# Mutations in a minibinder against ribosomal protein bL9

The target is the bacterial large ribosomal subunit protein bL9.

Target sequence: MDIVLTKDITPLGKKGDRKSVKNGYFRNFLAPRGLAVRLTPKLLDQINQQRQRIEKRRADMVEKAHEYKEQIEKITLTFERKTTSKDKLYAAITEKQIQEELEKKLKVEMDKEMVRLQVPIKTLGDHEAVIHLTESVSATVKIKVKAL

Starting binder sequence: GSYYSRAAEEKIREAERLLREGGDYNEIAALLAEMVESAKKNGRASDRQIERLIRLLRAIPSEAAEIVGKLIESGDLTEEAQARLVIAMVFEDQ

Predicted structure:
């Protein structure tokens, strides 16, 4: 039967790989452990659509990287958060949350893991994040965290 | 089909609250594991519930594959819903 791996499995393959395996191996080992799912026609179609979407998104980023850099460096992302008894946040602001806000401001969909924080954002005030747009183009976005 | 049981919906809502408030991701994972048990008894997730589950699963990527695998094994998802969950997990879209 044909399957898609949902986790990396050495030496079988990487997450997202299509494999042909015996039915018993899938049913008794892979599926119960959450390591693979059956490759259906609907799933194959969705995988192909998602790959095309990602390829287009990456091509657009390479083409417009400097334009996005200029826009990003003019932006300040503002977050309002609950605090403990001092300026400390209940939970750090994550790279994913920063990326989601940036995508809203730019009206663009970005690849995962483009946002890098040098220091976790756990306090109120001014912070920065680095956005790796391409291998050679990066931007710095300003972040302001305010109390609710 | 019918929507998820009240118990399953309550676990989804609590997990969403924890995510908004920056709660412990292990607690989110535990709630979704419990929700999977409840869902097997009460029918299929609606499209809206699938969207909500995707957001939660993206927050707990190390646990997501096992939870989705169990949901698929329950037989309570349409092929389209299964594909949406797997795509969210495999591609880890932002």

Every structure and binding outcome here is a computed prediction, not a measurement.

## 1. Glutamate 79 to proline

The binder's Glu79, in helix 5, grazes target Lys42. With proline in its place, the predicted interaction suffers, and the starting design is kept.

The mutant has no reliable modelled pose. Proline removes both a negative charge near the lysine and a backbone amide hydrogen, so the cause could be electrostatic or conformational.

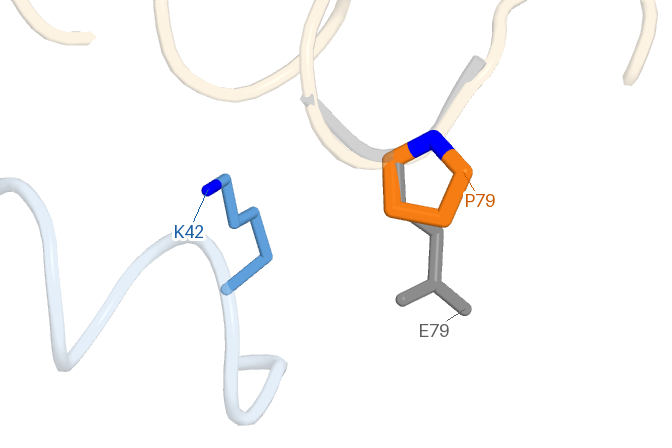
Glutamate 79 to proline beside target Lys42, with the old side chain gray, the new one orange and target residues blue. Only one of the repeated predictions is pictured each time, with dashes for its possible hydrogen bonds; some don't hold up in repeat predictions, and the text doesn't count them.

## 2. Valine 86 to isoleucine

Val86, also in binder helix 5, rests against target Val37 and Leu43. Swapping in isoleucine is predicted to leave a far weaker binder, so valine stays.

The complex can no longer be modelled with confidence. Isoleucine adds only a methylene group, which suggests that this hydrophobic site has little room to spare.

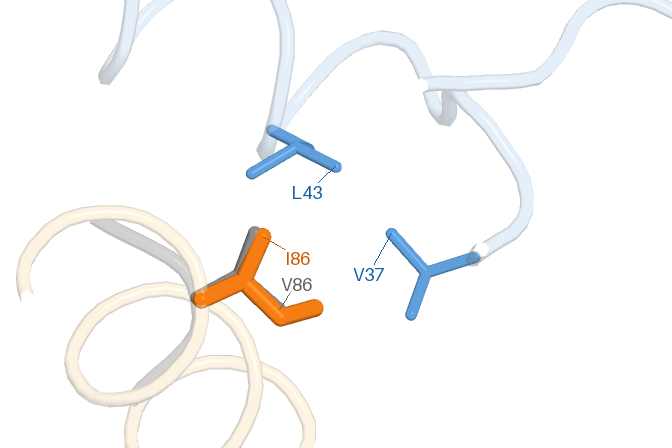
Valine 86 to isoleucine, with target Val37 and Leu43.

## 3. Glutamine 82 to lysine

Gln82 lies in binder helix 5 but makes no lasting contact with the target. Following its mutation to lysine, the target is expected to be bound about as well as by the best design so far. The mutation is not kept.

Lys82 finds no steady partner either, which probably explains the tolerance. Binder Ile87 loses its packing with target Leu43, and binder Val90 with target Lys15, at no evident cost.

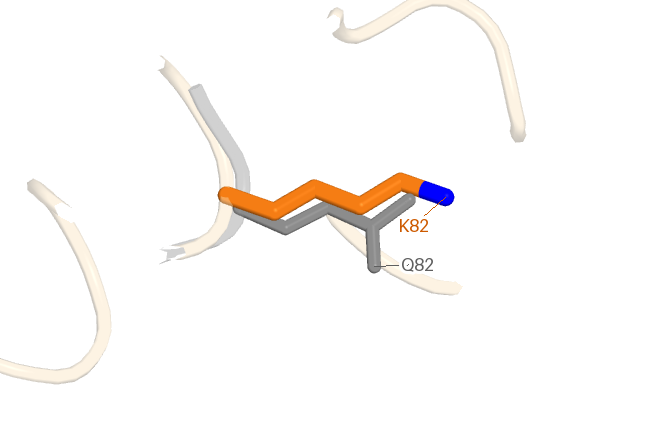
Glutamine 82 to lysine, with no target residue near enough to draw.

## 4. Glutamate 79 to alanine

Alanine now replaces binder Glu79, the residue that brushes target Lys42. The computed interaction between the target and this mutant suffers, and glutamate is retained.

Ala79 still makes glancing contact with the lysine. Since alanine suits a helix, the simplest explanation covering both alanine and proline is a lost attraction between opposite charges, which can act without close packing.

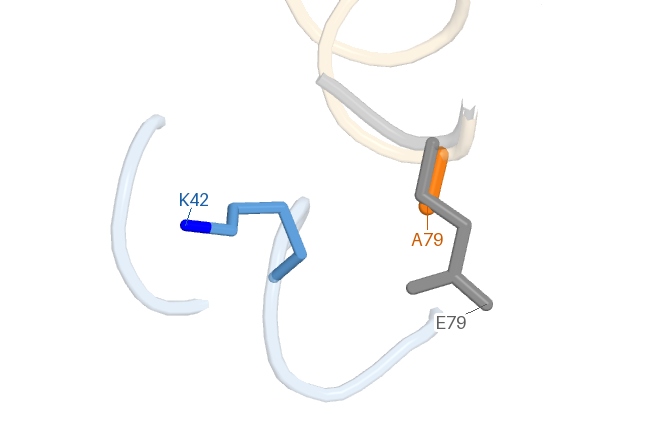
Glutamate 79 to alanine, with target Lys42.

## 5. Glutamate 66 to arginine

Glu66, in binder helix 4, makes marginal contact with target Gly34. Swapping in arginine is predicted to weaken binding, and the mutant is set aside.

No dependable pose emerges to show why. One possibility is that the surrounding target surface prefers a negative charge to a long, positive side chain.

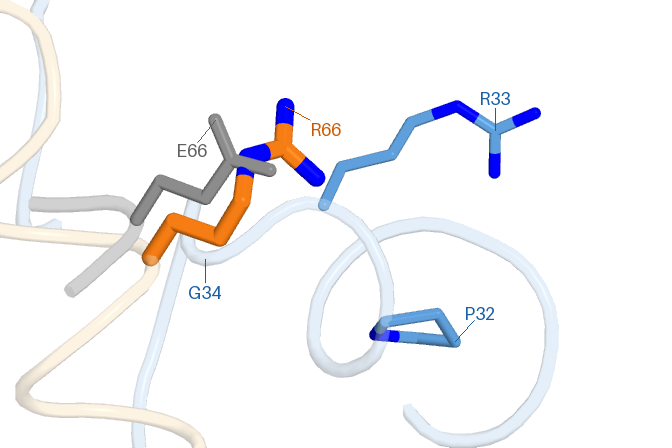
Glutamate 66 to arginine, with target Pro32, Arg33 and Gly34.

## 6. Valine 90 to isoleucine

Val90, near the end of binder helix 5, leans on target Lys15. Following mutation to isoleucine, the target is predicted to be bound better, and this mutant becomes the best design so far.

Ile90 packs against target Val4 and Gly16 instead. The longer side chain appears to reach nonpolar surface that valine cannot. The same substitution is costly at position 86, so the value of an extra methylene depends on its surroundings.

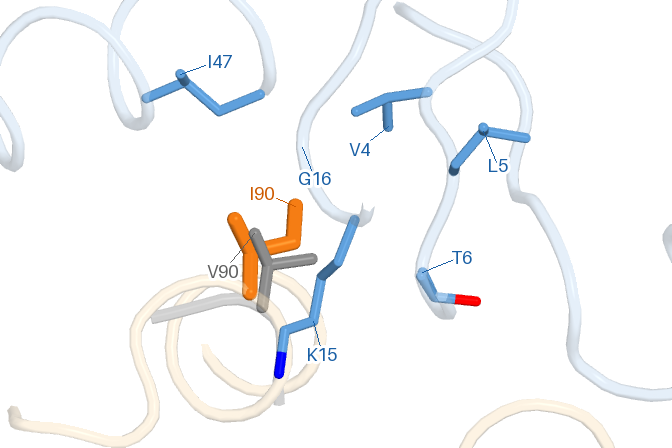
Valine 90 to isoleucine, with target residues including Val4, Lys15, Gly16 and Ile47.

## 7. Arginine 58 to glycine, arginine 84 to threonine and isoleucine 87 to tyrosine

Arg58, in binder helix 3, forms a backbone hydrogen bond with target Lys96. In binder helix 5, Arg84 skims target Gln46, while Ile87 nestles among target Leu43, Gln46, Ile47 and Gln50. With all three mutated, the predicted interaction suffers greatly, and none of the mutations is kept.

The mutant cannot be placed reliably. Tyrosine may crowd the Ile87 site, and glycine and threonine may destabilize their helices, but these effects cannot be separated.

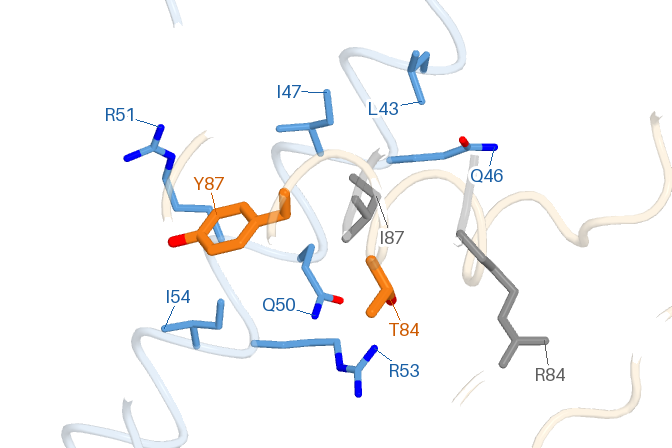
Isoleucine 87 to tyrosine and arginine 84 to threonine, with target residues including Leu43, Gln46, Ile47 and Gln50.

## 8. Isoleucine 90 to glycine

The binder's new Ile90 sits against target Val4 and Gly16. Swapping in glycine is expected to leave a much weaker binder, so isoleucine remains.

The modelled pose becomes uncertain. Glycine offers no side chain to bury and favors helices poorly. The order of isoleucine, then valine, then glycine suggests that this position rewards hydrophobic bulk over the range tried.

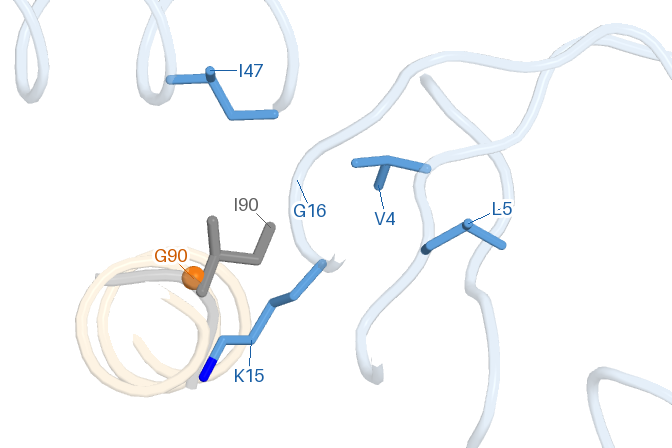
Isoleucine 90 to glycine, laid onto the earlier design's pose, with target Val4, Leu5, Lys15, Gly16 and Ile47.

## 9. Glutamate 21 to glutamine

Glu21, in binder helix 1, forms a salt bridge with target Lys82. Following mutation to glutamine, predicted binding roughly matches that of the best design so far, which is retained.

Gln21 has no persistent contact. Elsewhere, target Lys112 loses a salt bridge with binder Glu92 and gains a hydrogen bond, backbone to backbone, with binder Asp93. The bridge at position 21 seems dispensable, as is common when water competes for charged groups.

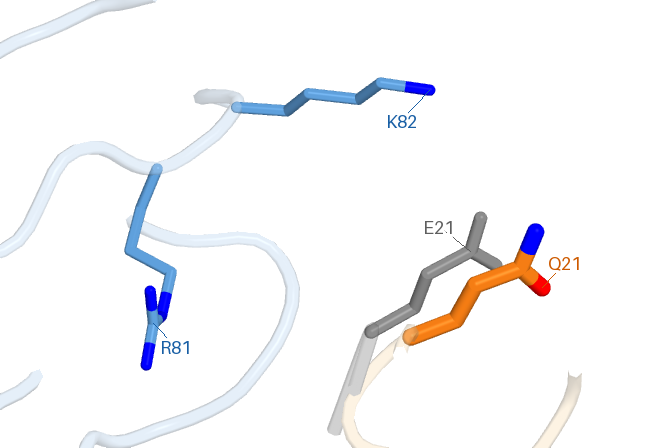
Glutamate 21 to glutamine, with target Arg81 and Lys82.

## 10. Isoleucine 87 to lysine, methionine 89 to isoleucine and phenylalanine 91 to asparagine

All three residues belong to binder helix 5. Ile87 contacts target Leu43, Gln46, Ile47 and Gln50; Met89 meets target Thr6; and Phe91 covers target Ile47, Gln50, Arg51 and Ile54. The predicted interaction with the triple mutant suffers severely, and it is discarded.

No trustworthy pose results. Replacing two large hydrophobic residues with polar ones plausibly spoils the packing against the target helix, although no single mutation can be blamed.

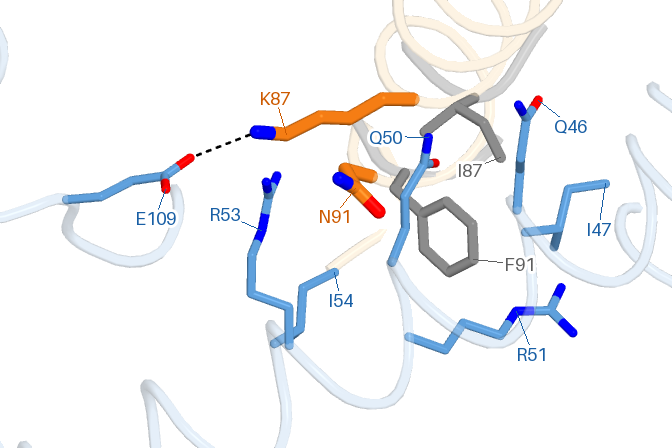
Isoleucine 87 to lysine and phenylalanine 91 to asparagine, with target residues including Gln46, Ile47, Gln50, Arg51 and Ile54.

## 11. Alanine 83 to tyrosine

Ala83, in binder helix 5, only just reaches target Leu43 and Gln46. Swapping in tyrosine is predicted to give a stronger binder, and the mutation is carried forward alongside Ile90.

Tyr83 lies against target Lys42, Leu43 and Gln46 and forms a hydrogen bond with target Thr40. The ring probably fills space that alanine leaves empty, while the hydroxyl offers a polar partner. These gains apparently outweigh the loss of packing between binder Met89 and target Thr6.

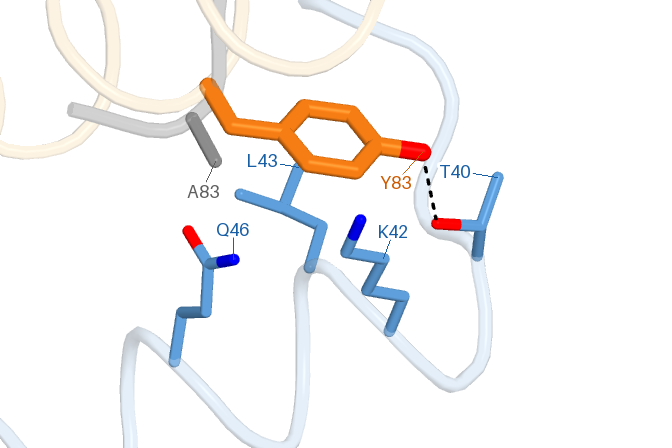
Alanine 83 to tyrosine, with target Thr40, Lys42, Leu43 and Gln46.

## 12. Alanine 33 to aspartate, glutamate 73 to isoleucine and methionine 89 to isoleucine

In the binder, Ala33 of helix 2 has no steady target contact, Glu73 of helix 4 grazes target Pro32, and Met89 of helix 5 now only brushes target Lys15. Following the three mutations, the target is predicted to be bound better than by the best design so far. All three are adopted.

Asp33 remains out of contact. Ile73 packs along target Pro32, Arg33 and Gly34, and Ile89 meets target Thr6 and makes a backbone hydrogen bond with target Lys15. A salt bridge appears between binder Arg55 and target Glu100, while one between binder Asp93 and target Lys15 disappears. Added nonpolar packing is a plausible source of the gain, but none of these mutations is tested alone.

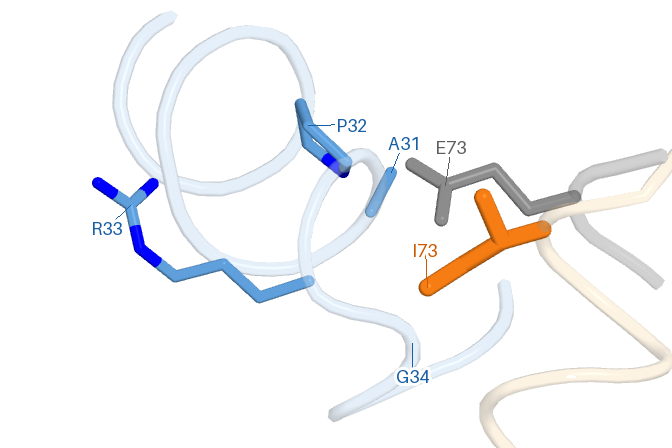
Glutamate 73 to isoleucine, with target Ala31, Pro32, Arg33 and Gly34.

## 13. Phenylalanine 91 to methionine

Phe91, at the end of binder helix 5, spans target Ile47, Gln50, Arg51 and Ile54. The computed interaction with the methionine mutant suffers, so phenylalanine stays.

Met91 loses Ile54 while keeping the other contacts, and binder Glu92 loses its salt bridge with target Lys15. A broad, rigid ring likely covers this helical surface better than a flexible chain does, even a hydrophobic one.

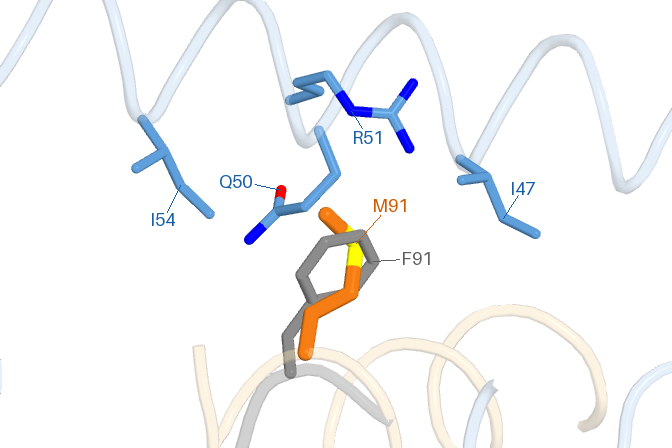
Phenylalanine 91 to methionine, with target Ile47, Gln50, Arg51 and Ile54.

## 14. Aspartate 93 to asparagine

Asp93, in the binder's C-terminal loop, lightly touches target Lys112. Swapping in asparagine is expected to leave an about equally good binder, and the mutation is not adopted.

Asn93 makes the same faint contact. Because the two side chains are similar in shape, the result suggests that the charge here contributes little.

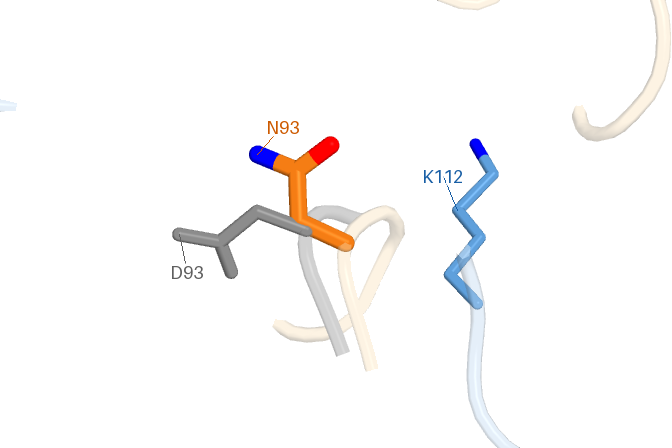
Aspartate 93 to asparagine, with target Lys112.

## 15. Glutamate 21 to leucine

In the best design so far, binder Glu21 only skims target Arg81, Lys82 and Ala91. Following mutation to leucine, the target is predicted to be bound about as well as before, and glutamate is kept.

Leu21 makes marginal contact with target Arg81 and Leu148. With glutamine and leucine both tolerated, this helix 1 position appears too peripheral for its chemistry to matter much.

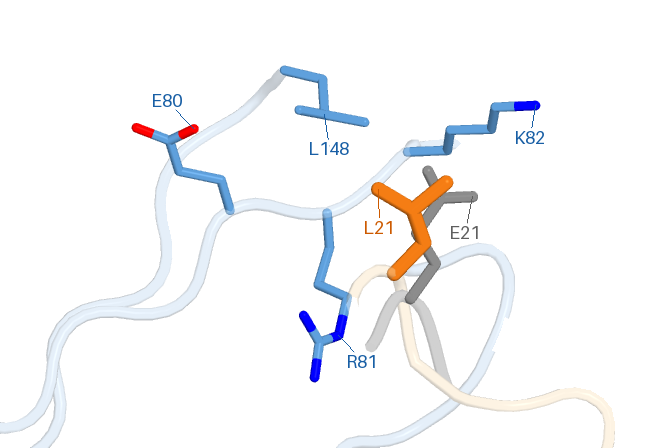
Glutamate 21 to leucine, with target Glu80, Arg81, Lys82 and Leu148.

## 16. Isoleucine 60 to proline

Ile60, in the loop between binder helices 3 and 4, has no regular contact with the target. The predicted interaction with the proline mutant suffers greatly, and isoleucine is retained.

Pro60 has no regular contact either. Binder Ile73 gains packing with target Ala31, and binder Ile89 with target Lys15, while the salt bridge from binder Arg55 to target Glu100 is lost. These shifts do not readily explain so large a drop. Proline may distort the loop or remove packing within the binder.

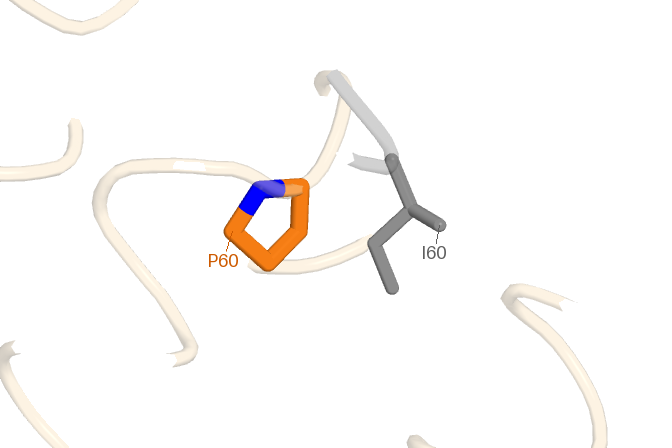
Isoleucine 60 to proline, with no target residue near enough to draw.

## 17. Arginine 20 to lysine

Arg20, in binder helix 1, makes a backbone hydrogen bond with target Arg81. Swapping in lysine leaves predicted binding about the same, and arginine stays.

Lys20 keeps both the hydrogen bond and the positive charge, so the guanidinium group itself seems unnecessary.

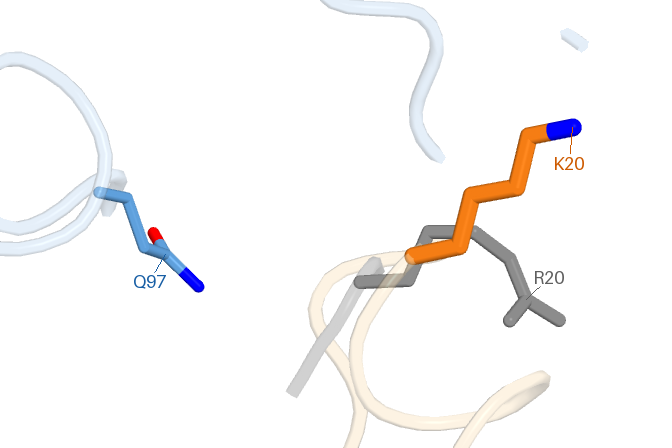
Arginine 20 to lysine, with target Gln97.

## The resulting design

The best design overall is mutant 12, which is predicted to bind far better than the starting design and has a confidently modelled interface. It carries alanine 33 to aspartate, glutamate 73 to isoleucine, alanine 83 to tyrosine, methionine 89 to isoleucine and valine 90 to isoleucine.

Final binder sequence: GSYYSRAAEEKIREAERLLREGGDYNEIAALLDEMVESAKKNGRASDRQIERLIRLLRAIPSEAAEIVGKLIISGDLTEEAQYRLVIAIIFEDQ

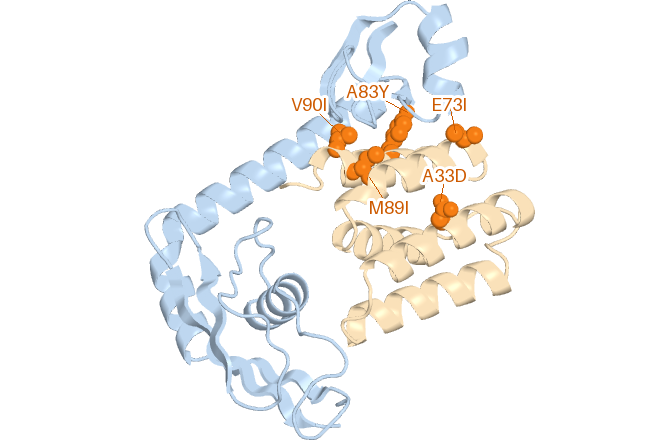
The whole final complex, with the target pale blue, the binder pale orange and side chains that differ from the start as orange spheres.

## What this target wants from a binder

The predictions favor a closely fitted, largely hydrophobic face on binder helix 5. Tyr83 packs against the target helix and forms a hydrogen bond with target Thr40. Ile87 meets target Leu43, Gln46 and Gln50, and the ring of Phe91 extends the contact to target Ile54. Size matters locally: valine is preferred to isoleucine at 86, against target Thr6 and Val37, whereas isoleucine is preferred at 90, against target Gly16 and Ile47. Isoleucines at 73 and 89 broaden the packing, although their benefit is seen only in combination, together with Asp33.

Around this face, the predictions favor glutamates at binder positions 66 and 79, which pair with target Lys7 and Lys42 in the final model. Binder Arg55 and Glu92 also form salt bridges, with target Glu100 and Lys15, but neither is tested directly. Binder positions 20, 21, 82 and 93 tolerate the substitutions tried.

The predictions disfavor reversing the charge at binder position 66 or removing it at 79, as well as glycine at 90 and methionine at 91. Both combinations that replace Ile87 fare very poorly. So does proline at loop position 60, even though that residue makes no steady contact with the target.